# Designing a nanobody against phosphopantetheine adenylyltransferase

The nanobody covers a mixed surface on phosphopantetheine adenylyltransferase from Mollicutes: a helix bearing exposed aromatic side chains, an asparagine-rich loop, and a neighboring polar, charged patch. All structures and binding effects described here come from computer prediction, not from experiments.

Target sequence: MKTAIYPGSFNPFHNGHLNILKKAILLFDKVYVVVSKNINKSLDPDLQSRVKNIKNLIRDFNNVEIIINENKLTTTIAKELNASFIIRGLRSQTDFEYEIKYYDGFKSLYPNIEVIYFISDYDKRSLSSTILREIEFYKK

Starting nanobody: QVQLQESGGGLVQPGGSLRLSCAASGDISSYEALGWYRQSPGKQRELVATIILLVGIYHVYSVKGRFTISRENAKNAWYLQMNSLKPEDTGVYYCHAYSRDRGHSWGQGTQVTVSS

The two are predicted to dock like this:
Amino acid sequence: MKTAIYPGSFNPFHNGHLNILKKAILLFDKVYVVVSKNINKSLDPDLQSRVKNIKNLIRDFNNVEIIINENKLTTTIAKELNASFIIRGLRSQTDFEYEIKYYDGFKSLYPNIEVIYFISDYDKRSLSSTILREIEFYKK
Amino acid sequence: QVQLQESGGGLVQPGGSLRLSCAASGDISSYEALGWYRQSPGKQRELVATIILLVGIYHVYSVKGRFTISRENAKNAWYLQMNSLKPEDTGVYYCHAYSRDRGHSWGQGTQVTVSS
């Protein structure tokens, strides 16, 4: 049985995340969408609405379950769920540079974990690029 | 928008120490990584250290064991303790925050110069 986790804050879960999840469910018997509580805040009032939104978007998928991560390391969640795979998406060269560091961190804590990277479809990559364009415009 | 401001740079002799501080104004709660980059003259900006939330701490190999990144809980600040400084550590140091949904935020940089 091949089990994977798909971790993130998902604030909000958007079509870019859904794009990656749809690719993952074709490969794995079970995918856990791990929604992380925002550890930078003492409270996370949007957590339940984020979970509800994800539930609505995945209701037709038979092999997906949502897990809330209060404050555990991603590799700890993977071990507890008996998951041997972490799913990550790639949208840009900048994402890739940070994903190498994520991979190194995951492997250092759970050497038998595998990390599967899916490249986002072209029309989904711009979701973070809009923020970068605005930042560059503001600097001019 | 989050604004980041470095402090603690300066001139130091080889073998010396400096502590850089990054203060953030605004809400950093959505960022996934908080860290430090540096740029030496004529070179590209490179990652020095980062705290990747829920994953761990990364230091680039050339500073491992000499530099320590840290963050106080619930504070809008993070730090780079730099020990056993070498001339090759000379450069402009930028604090940095990153998330996949918000991209990169950068400080304006602080000069660190290591020379006798």

Residues are numbered sequentially along each chain, not by an antibody numbering scheme. Every substitution is in the binder, and each design is compared with the parent sequence, meaning the best one so far.

1. What does Leu53Ser in CDR2 do? It is predicted to impair binding. Binder Leu53 rests against target Ile39, whereas the serine variant cannot be placed reliably on the target. Losing that hydrophobic contact may be costly in this setting. The parent sequence stays.

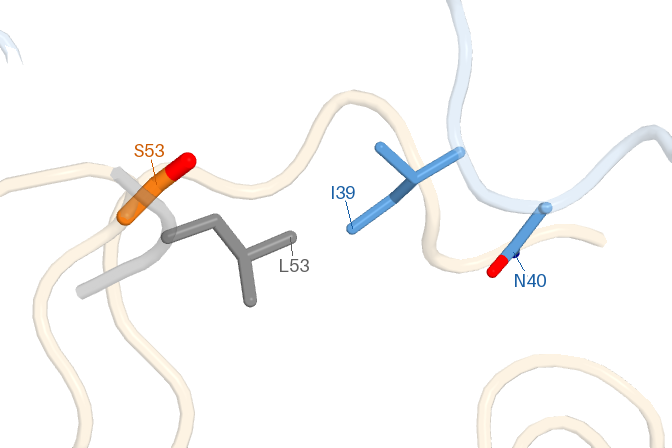
Leu53Ser is shown near target Ile39 and Asn40, with the old side chain gray, the new one orange and target residues blue. Throughout, dashed lines are the polar contacts of just the one model drawn; the text counts only contacts that most of the models share.

2. How do Asp27Tyr, Leu54Tyr, Asp101Leu and His104Ala fare together? The design scores below the parent sequence and is dropped. In the parent, binder Asp27 grazes target Lys41, while binder Leu54 contacts target Ile39 and hydrogen-bonds through its backbone to target Thr74. Binder Asp101 bonds to target His14 and forms a salt bridge with target Arg91, and binder His104 lies against target Thr94 and Tyr98. The variant's position is uncertain. Leucine cannot reproduce the aspartate's polar bonds, but no substitution is isolated as the cause.

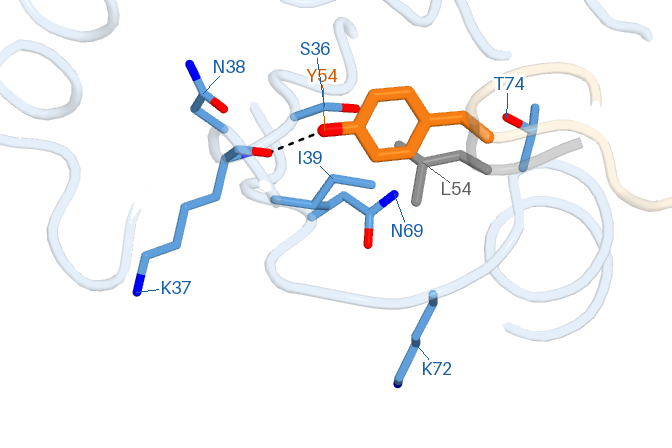
Leu54Tyr is shown with target Ser36, Lys37, Asn38, Ile39, Asn69, Lys72 and Thr74.

3. What follows from Ile52Leu and Val55Phe in CDR2? Predicted binding is weaker, so the pair is discarded. Binder Ile52 meets target Lys101 and Tyr102, and binder Val55 nestles against target Tyr102, Gly105 and Phe106. No dependable arrangement emerges for the variant. Phenylalanine may be too bulky so close to the helix, though the two changes are not separated here.

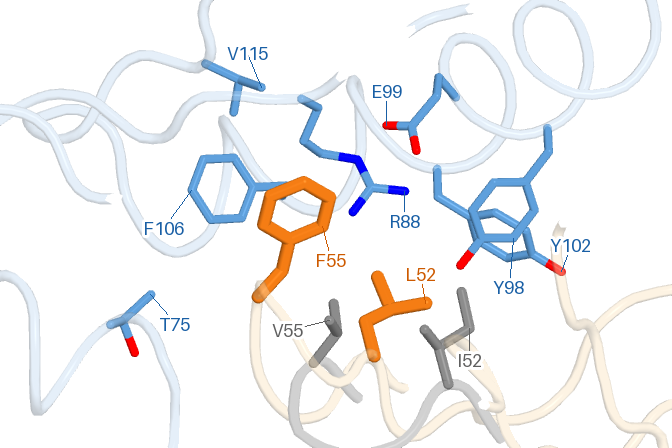
Val55Phe and Ile52Leu are shown with target residues including Tyr98, Tyr102 and Phe106.

4. What is the effect of Tyr58Arg in CDR2? It is predicted to destabilize the complex. The binder's tyrosine lies along target Lys101, and with arginine the binding geometry is unresolved. A ring suits the hydrocarbon stem of lysine, whereas a second positive charge may repel its tip. Tyr58 stays.

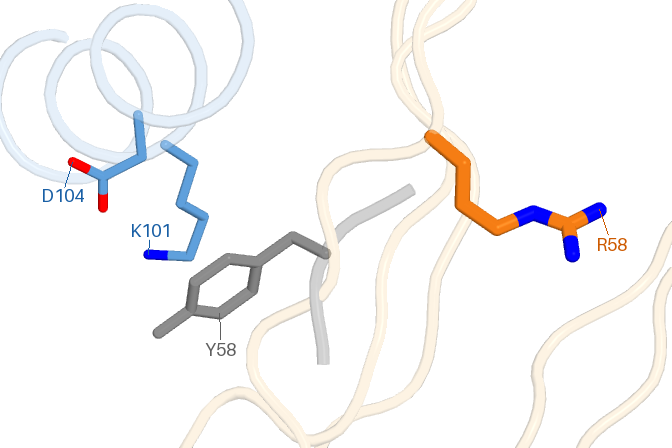
Tyr58Arg, laid onto the earlier design's pose, is shown with target Lys101 and Asp104.

5. How does CDR3 respond to Tyr98Leu with His104Gln? This design scores below the parent sequence and is set aside. Binder Tyr98 hydrogen-bonds to target Asp95 and leans on the target's own Tyr98, while binder His104 contacts target Thr94 and Tyr98. The variant has no trustworthy placement. Leucine lacks both ring and hydroxyl, a plausible cost that this pair alone cannot establish.

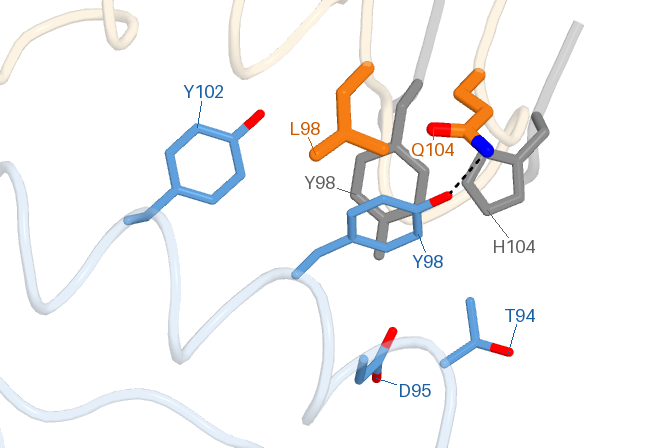
Tyr98Leu and His104Gln are shown with target Thr94, Asp95, Tyr98 and Tyr102.

6. What happens with Ile52Asp, Leu53Met, Leu54Val and Tyr98Phe? Together they are predicted to impair binding, and none is kept. The original CDR2 residues contact target Ile39, Thr74, Lys101 and Tyr102, but the variant's contacts cannot be assigned reliably. Aspartate puts a charge where a hydrophobic side chain meets the helix, and phenylalanine lacks the hydroxyl that bonds to target Asp95. Either could contribute.

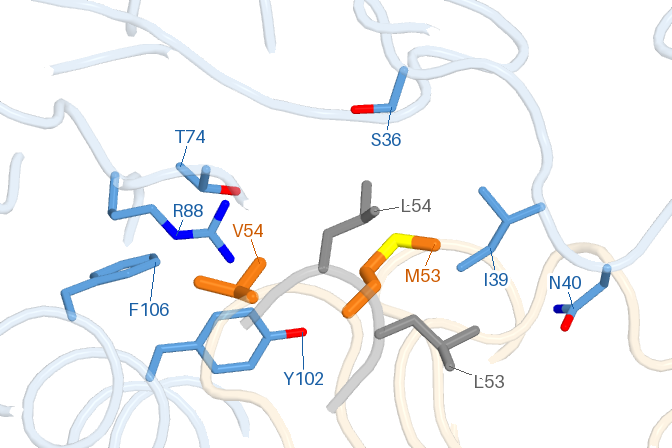
Leu54Val and Leu53Met, laid onto the earlier design's pose, are shown with target residues including Ile39, Thr74 and Tyr102.

7. What do Ser29Gly and Ser30Trp bring to CDR1? The pair is predicted to stabilize the complex. Binder Ser30 only brushes target Asn38, but tryptophan spreads across target Ser9, Asn11, Lys37, Asn38, Asp44 and Arg50. Binder Gly29 retains just light contact, giving up the serine's backbone bonds to target Asn38 and Asn40, and binder Ile28 and Tyr31 also lose their bonds to that Asn40. The broad ring probably outweighs these losses, although glycine may help the loop accommodate it. This becomes the parent sequence.

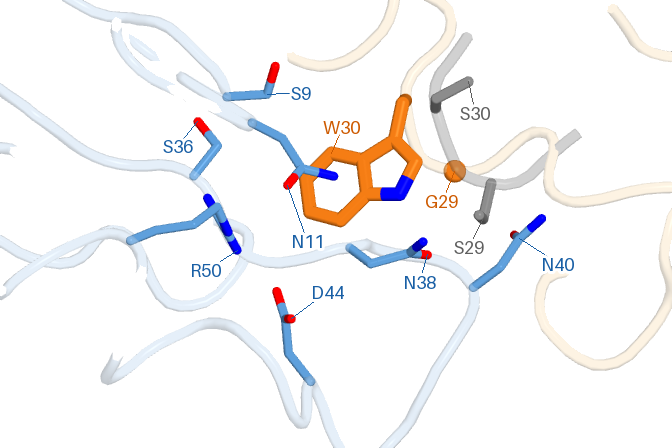
Ser30Trp and Ser29Gly are shown with target Ser9, Asn11, Ser36, Asn38, Asn40, Asp44 and Arg50.

8. What does Arg102Gly do in CDR3? Predicted binding is far weaker. The binder's arginine touches and hydrogen-bonds to target Thr130, despite lying near the like charge of target Arg133. With glycine, the complex has no well-defined arrangement. This particular parent may rely on that contact or on the loop shape arginine supports, and it remains unchanged.

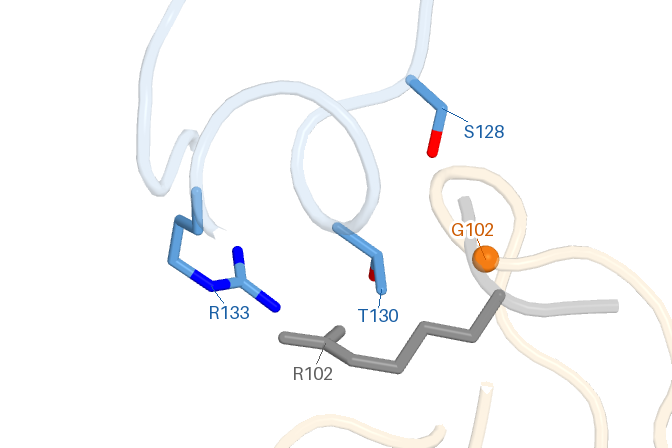
Arg102Gly is shown with target Ser128, Thr130 and Arg133.

9. How does the combination of Glu32Asp, Ile52Leu, Leu53Ser and Arg102Lys compare? It scores above the parent sequence and replaces it. Binder Asp32 loses the glutamate's salt bridge to target Arg88 but stays against target Tyr102, now bonding through its backbone. Binder Leu52 keeps contact with target Lys101 and Tyr102, and binder Ser53 trades contact with target Ile39 for a backbone bond to that same tyrosine. Binder Lys102 has no consistent partner, while binder Arg100 gains a salt bridge to target Asp95. No single change earns the credit. Since Leu53Ser alone scores below the starting sequence, its effect appears to depend on its surroundings.

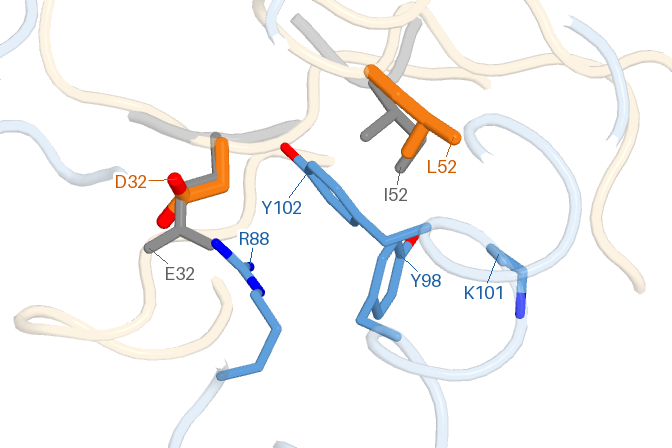
Ile52Leu and Glu32Asp are shown with target Arg88, Tyr98, Lys101 and Tyr102.

10. What does His104Gln do by itself? It is predicted to improve binding and is carried forward. The binder's histidine rests on target Thr94 and Tyr98, while glutamine merely skims that threonine, so the contacts do not explain the gain. The result casts suspicion on Tyr98Leu in design 5, although the parent differs.

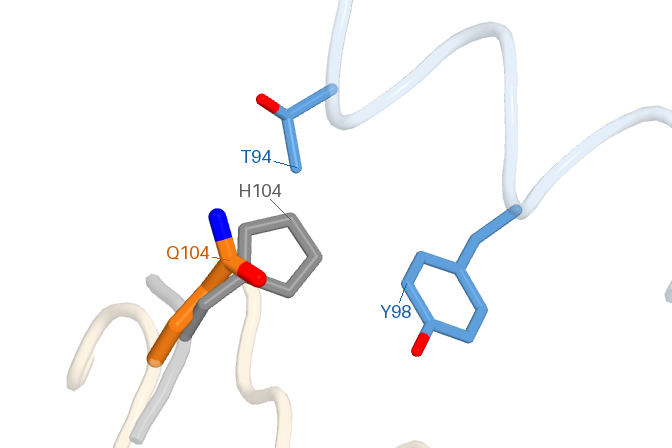
His104Gln is shown with target Thr94 and Tyr98.

11. What comes of Lys102Gly? Predicted binding is stronger, giving a new parent sequence. The binder's lysine hardly reaches target Thr130, and glycine lightly touches target Ser128 and Thr130. Nearby, binder Asp101 gains a hydrogen bond to target His14. Binder Arg100 gains contact with target Arg88 and escapes the like charge of target Arg91, but loses its salt bridge to target Asp95. Glycine may let CDR3 settle differently. Unlike in design 8, it replaces a nearly idle side chain in an already altered binder, which may explain the opposite outcome.

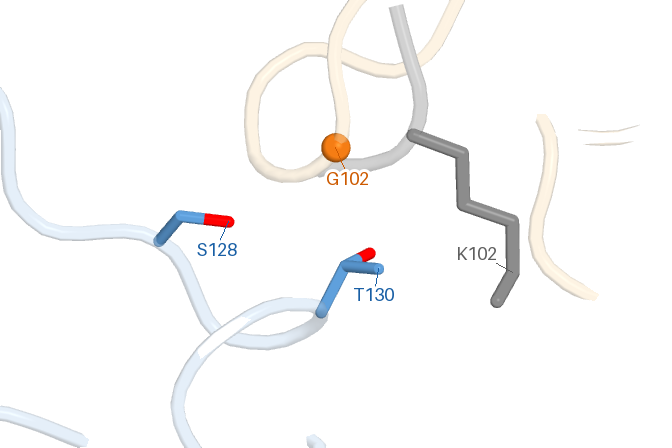
Lys102Gly is shown with target Ser128 and Thr130.

12. What is the effect of Leu54Gly in CDR2? The design scores about level with the parent sequence, which is retained. Both leucine and glycine make a backbone-to-backbone hydrogen bond with target Thr74, although binder Trp30 loses contact with target Lys37 in the variant. At this stage, binder position 54 seems to contribute mainly through its backbone.

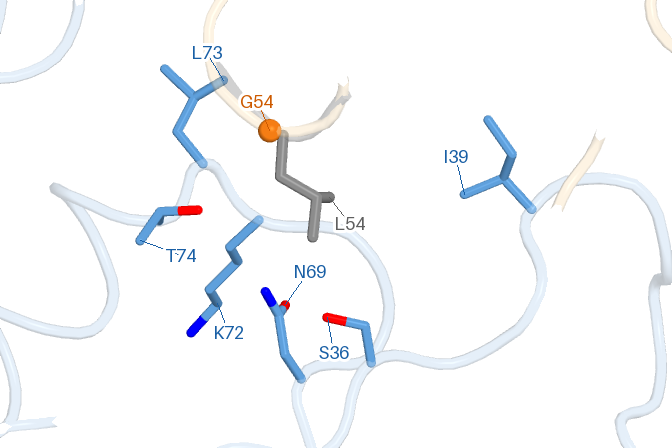
Leu54Gly is shown with target Ser36, Ile39, Asn69, Lys72, Leu73 and Thr74.

13. How do Ile28Ala and Gly29Tyr fare in CDR1? They are predicted to destabilize the complex greatly, and are not kept. Alanine loses the isoleucine's faint contact with target Asn40. Where glycine only grazes the target loop, tyrosine touches and hydrogen-bonds to target Asn11 and Asn38. However, binder Asp27 loses its bonds to target Asn38 and Asn40, and binder Trp30 exchanges contact with target Asn11 for target Ser36. The new ring may displace its neighbors, though the alanine's share is unknown.

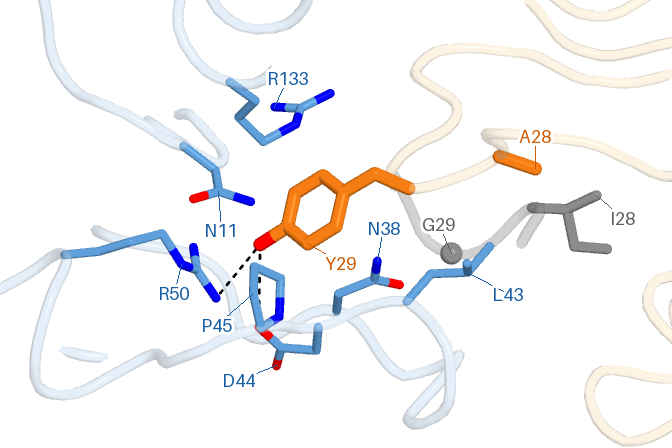
Gly29Tyr and Ile28Ala are shown with the old binder laid onto the new pose, near target residues including Asn11, Asn38 and Arg50.

14. What results from Trp30Tyr, Ser53His, Leu54Tyr and Arg100Tyr? The design scores far below the parent sequence and is dropped. Binder Tyr30 adds hydrogen bonds to target Asn11 and Asn38 but lacks tryptophan's reach to target Lys37 and Arg50. Binder His53 and Tyr54 keep their backbone bonds and add contacts, including with target Ile39. Binder Tyr100 still touches the target but forfeits arginine's salt bridge to target Glu99 and its bond to the backbone of target Gly89. The losses may outweigh the added contacts, but the cause cannot be narrowed to one position.

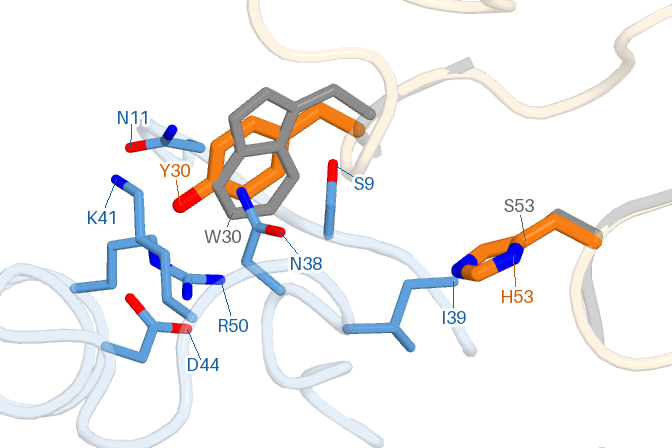
Trp30Tyr and Ser53His are shown with target Ser9, Asn11, Asn38, Ile39, Lys41, Asp44 and Arg50.

15. What does Trp30His do alone? It is predicted to impair binding. The binder's tryptophan covers target Ser9, Asn11, Lys37, Asn38 and Arg50, whereas histidine only brushes target Asn38 and Arg133. Binder Asn73 gains contact with target Ile39, apparently too little to compensate. The smaller ring probably cannot span this patch, and Trp30 stays.

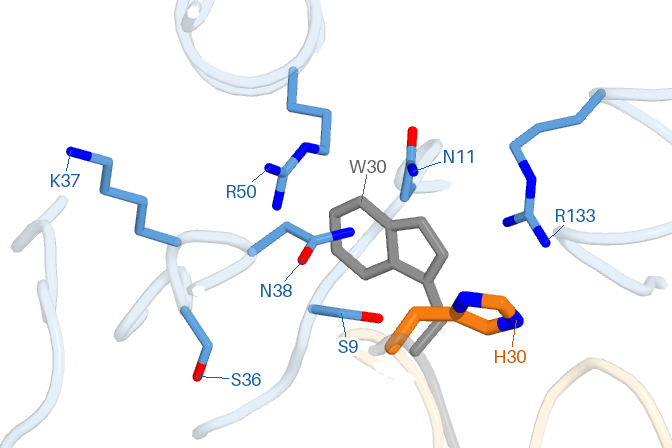
Trp30His is shown with target Ser9, Asn11, Ser36, Lys37, Asn38, Arg50 and Arg133.

Design 11 is the best overall. It carries Ser29Gly, Ser30Trp, Glu32Asp, Ile52Leu, Leu53Ser, Arg102Gly and His104Gln, and scores far above the starting nanobody, with a confidently predicted interface.

Final nanobody: QVQLQESGGGLVQPGGSLRLSCAASGDIGWYDALGWYRQSPGKQRELVATILSLVGIYHVYSVKGRFTISRENAKNAWYLQMNSLKPEDTGVYYCHAYSRDGGQSWGQGTQVTVSS

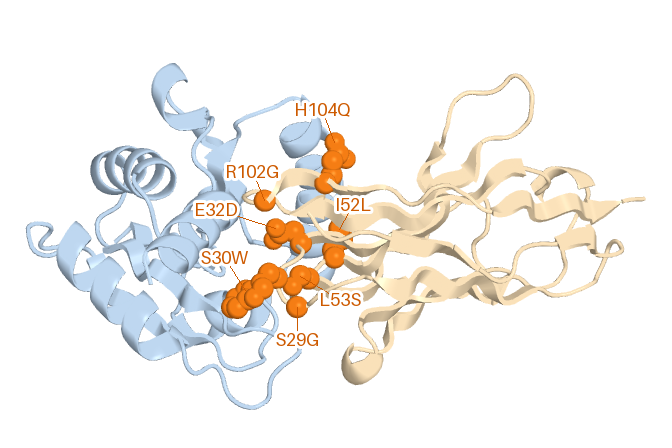
The final complex is shown with the target pale blue, the binder pale orange and side chains that differ from the start as orange spheres.

In CDR1, the predictions favor a broad tryptophan at binder position 30, covering the target patch around Asn11, Asn38 and Arg50. Beside it sit a small Gly29 and an Asp27 that bonds to target Asn38 and Asn40.

Along the target helix, they favor aliphatic side chains at binder positions 52 and 55 around target Tyr102, and an aromatic ring at binder position 58 against target Lys101. Binder Tyr37, His96 and Tyr98 gather around target Tyr98, with the binder's Tyr98 also bonding to target Asp95. Binder positions 32, 53 and 54 hydrogen-bond through their backbones and appear not to need large side chains.

In CDR3, the favored design pairs binder Arg100 with target Glu99, and binder Asp101 with target His14, His17, Arg91 and Ser129, although neither binder residue is tested alone. Glutamine is favored at binder position 104, and glycine at 102 only in the later background.

The predictions argue against a smaller ring at binder position 30 and a positive charge facing target Lys101. Less certainly, they discourage bulk at binder positions 29 and 55 and removal of the polar groups at 98, 100 and 101.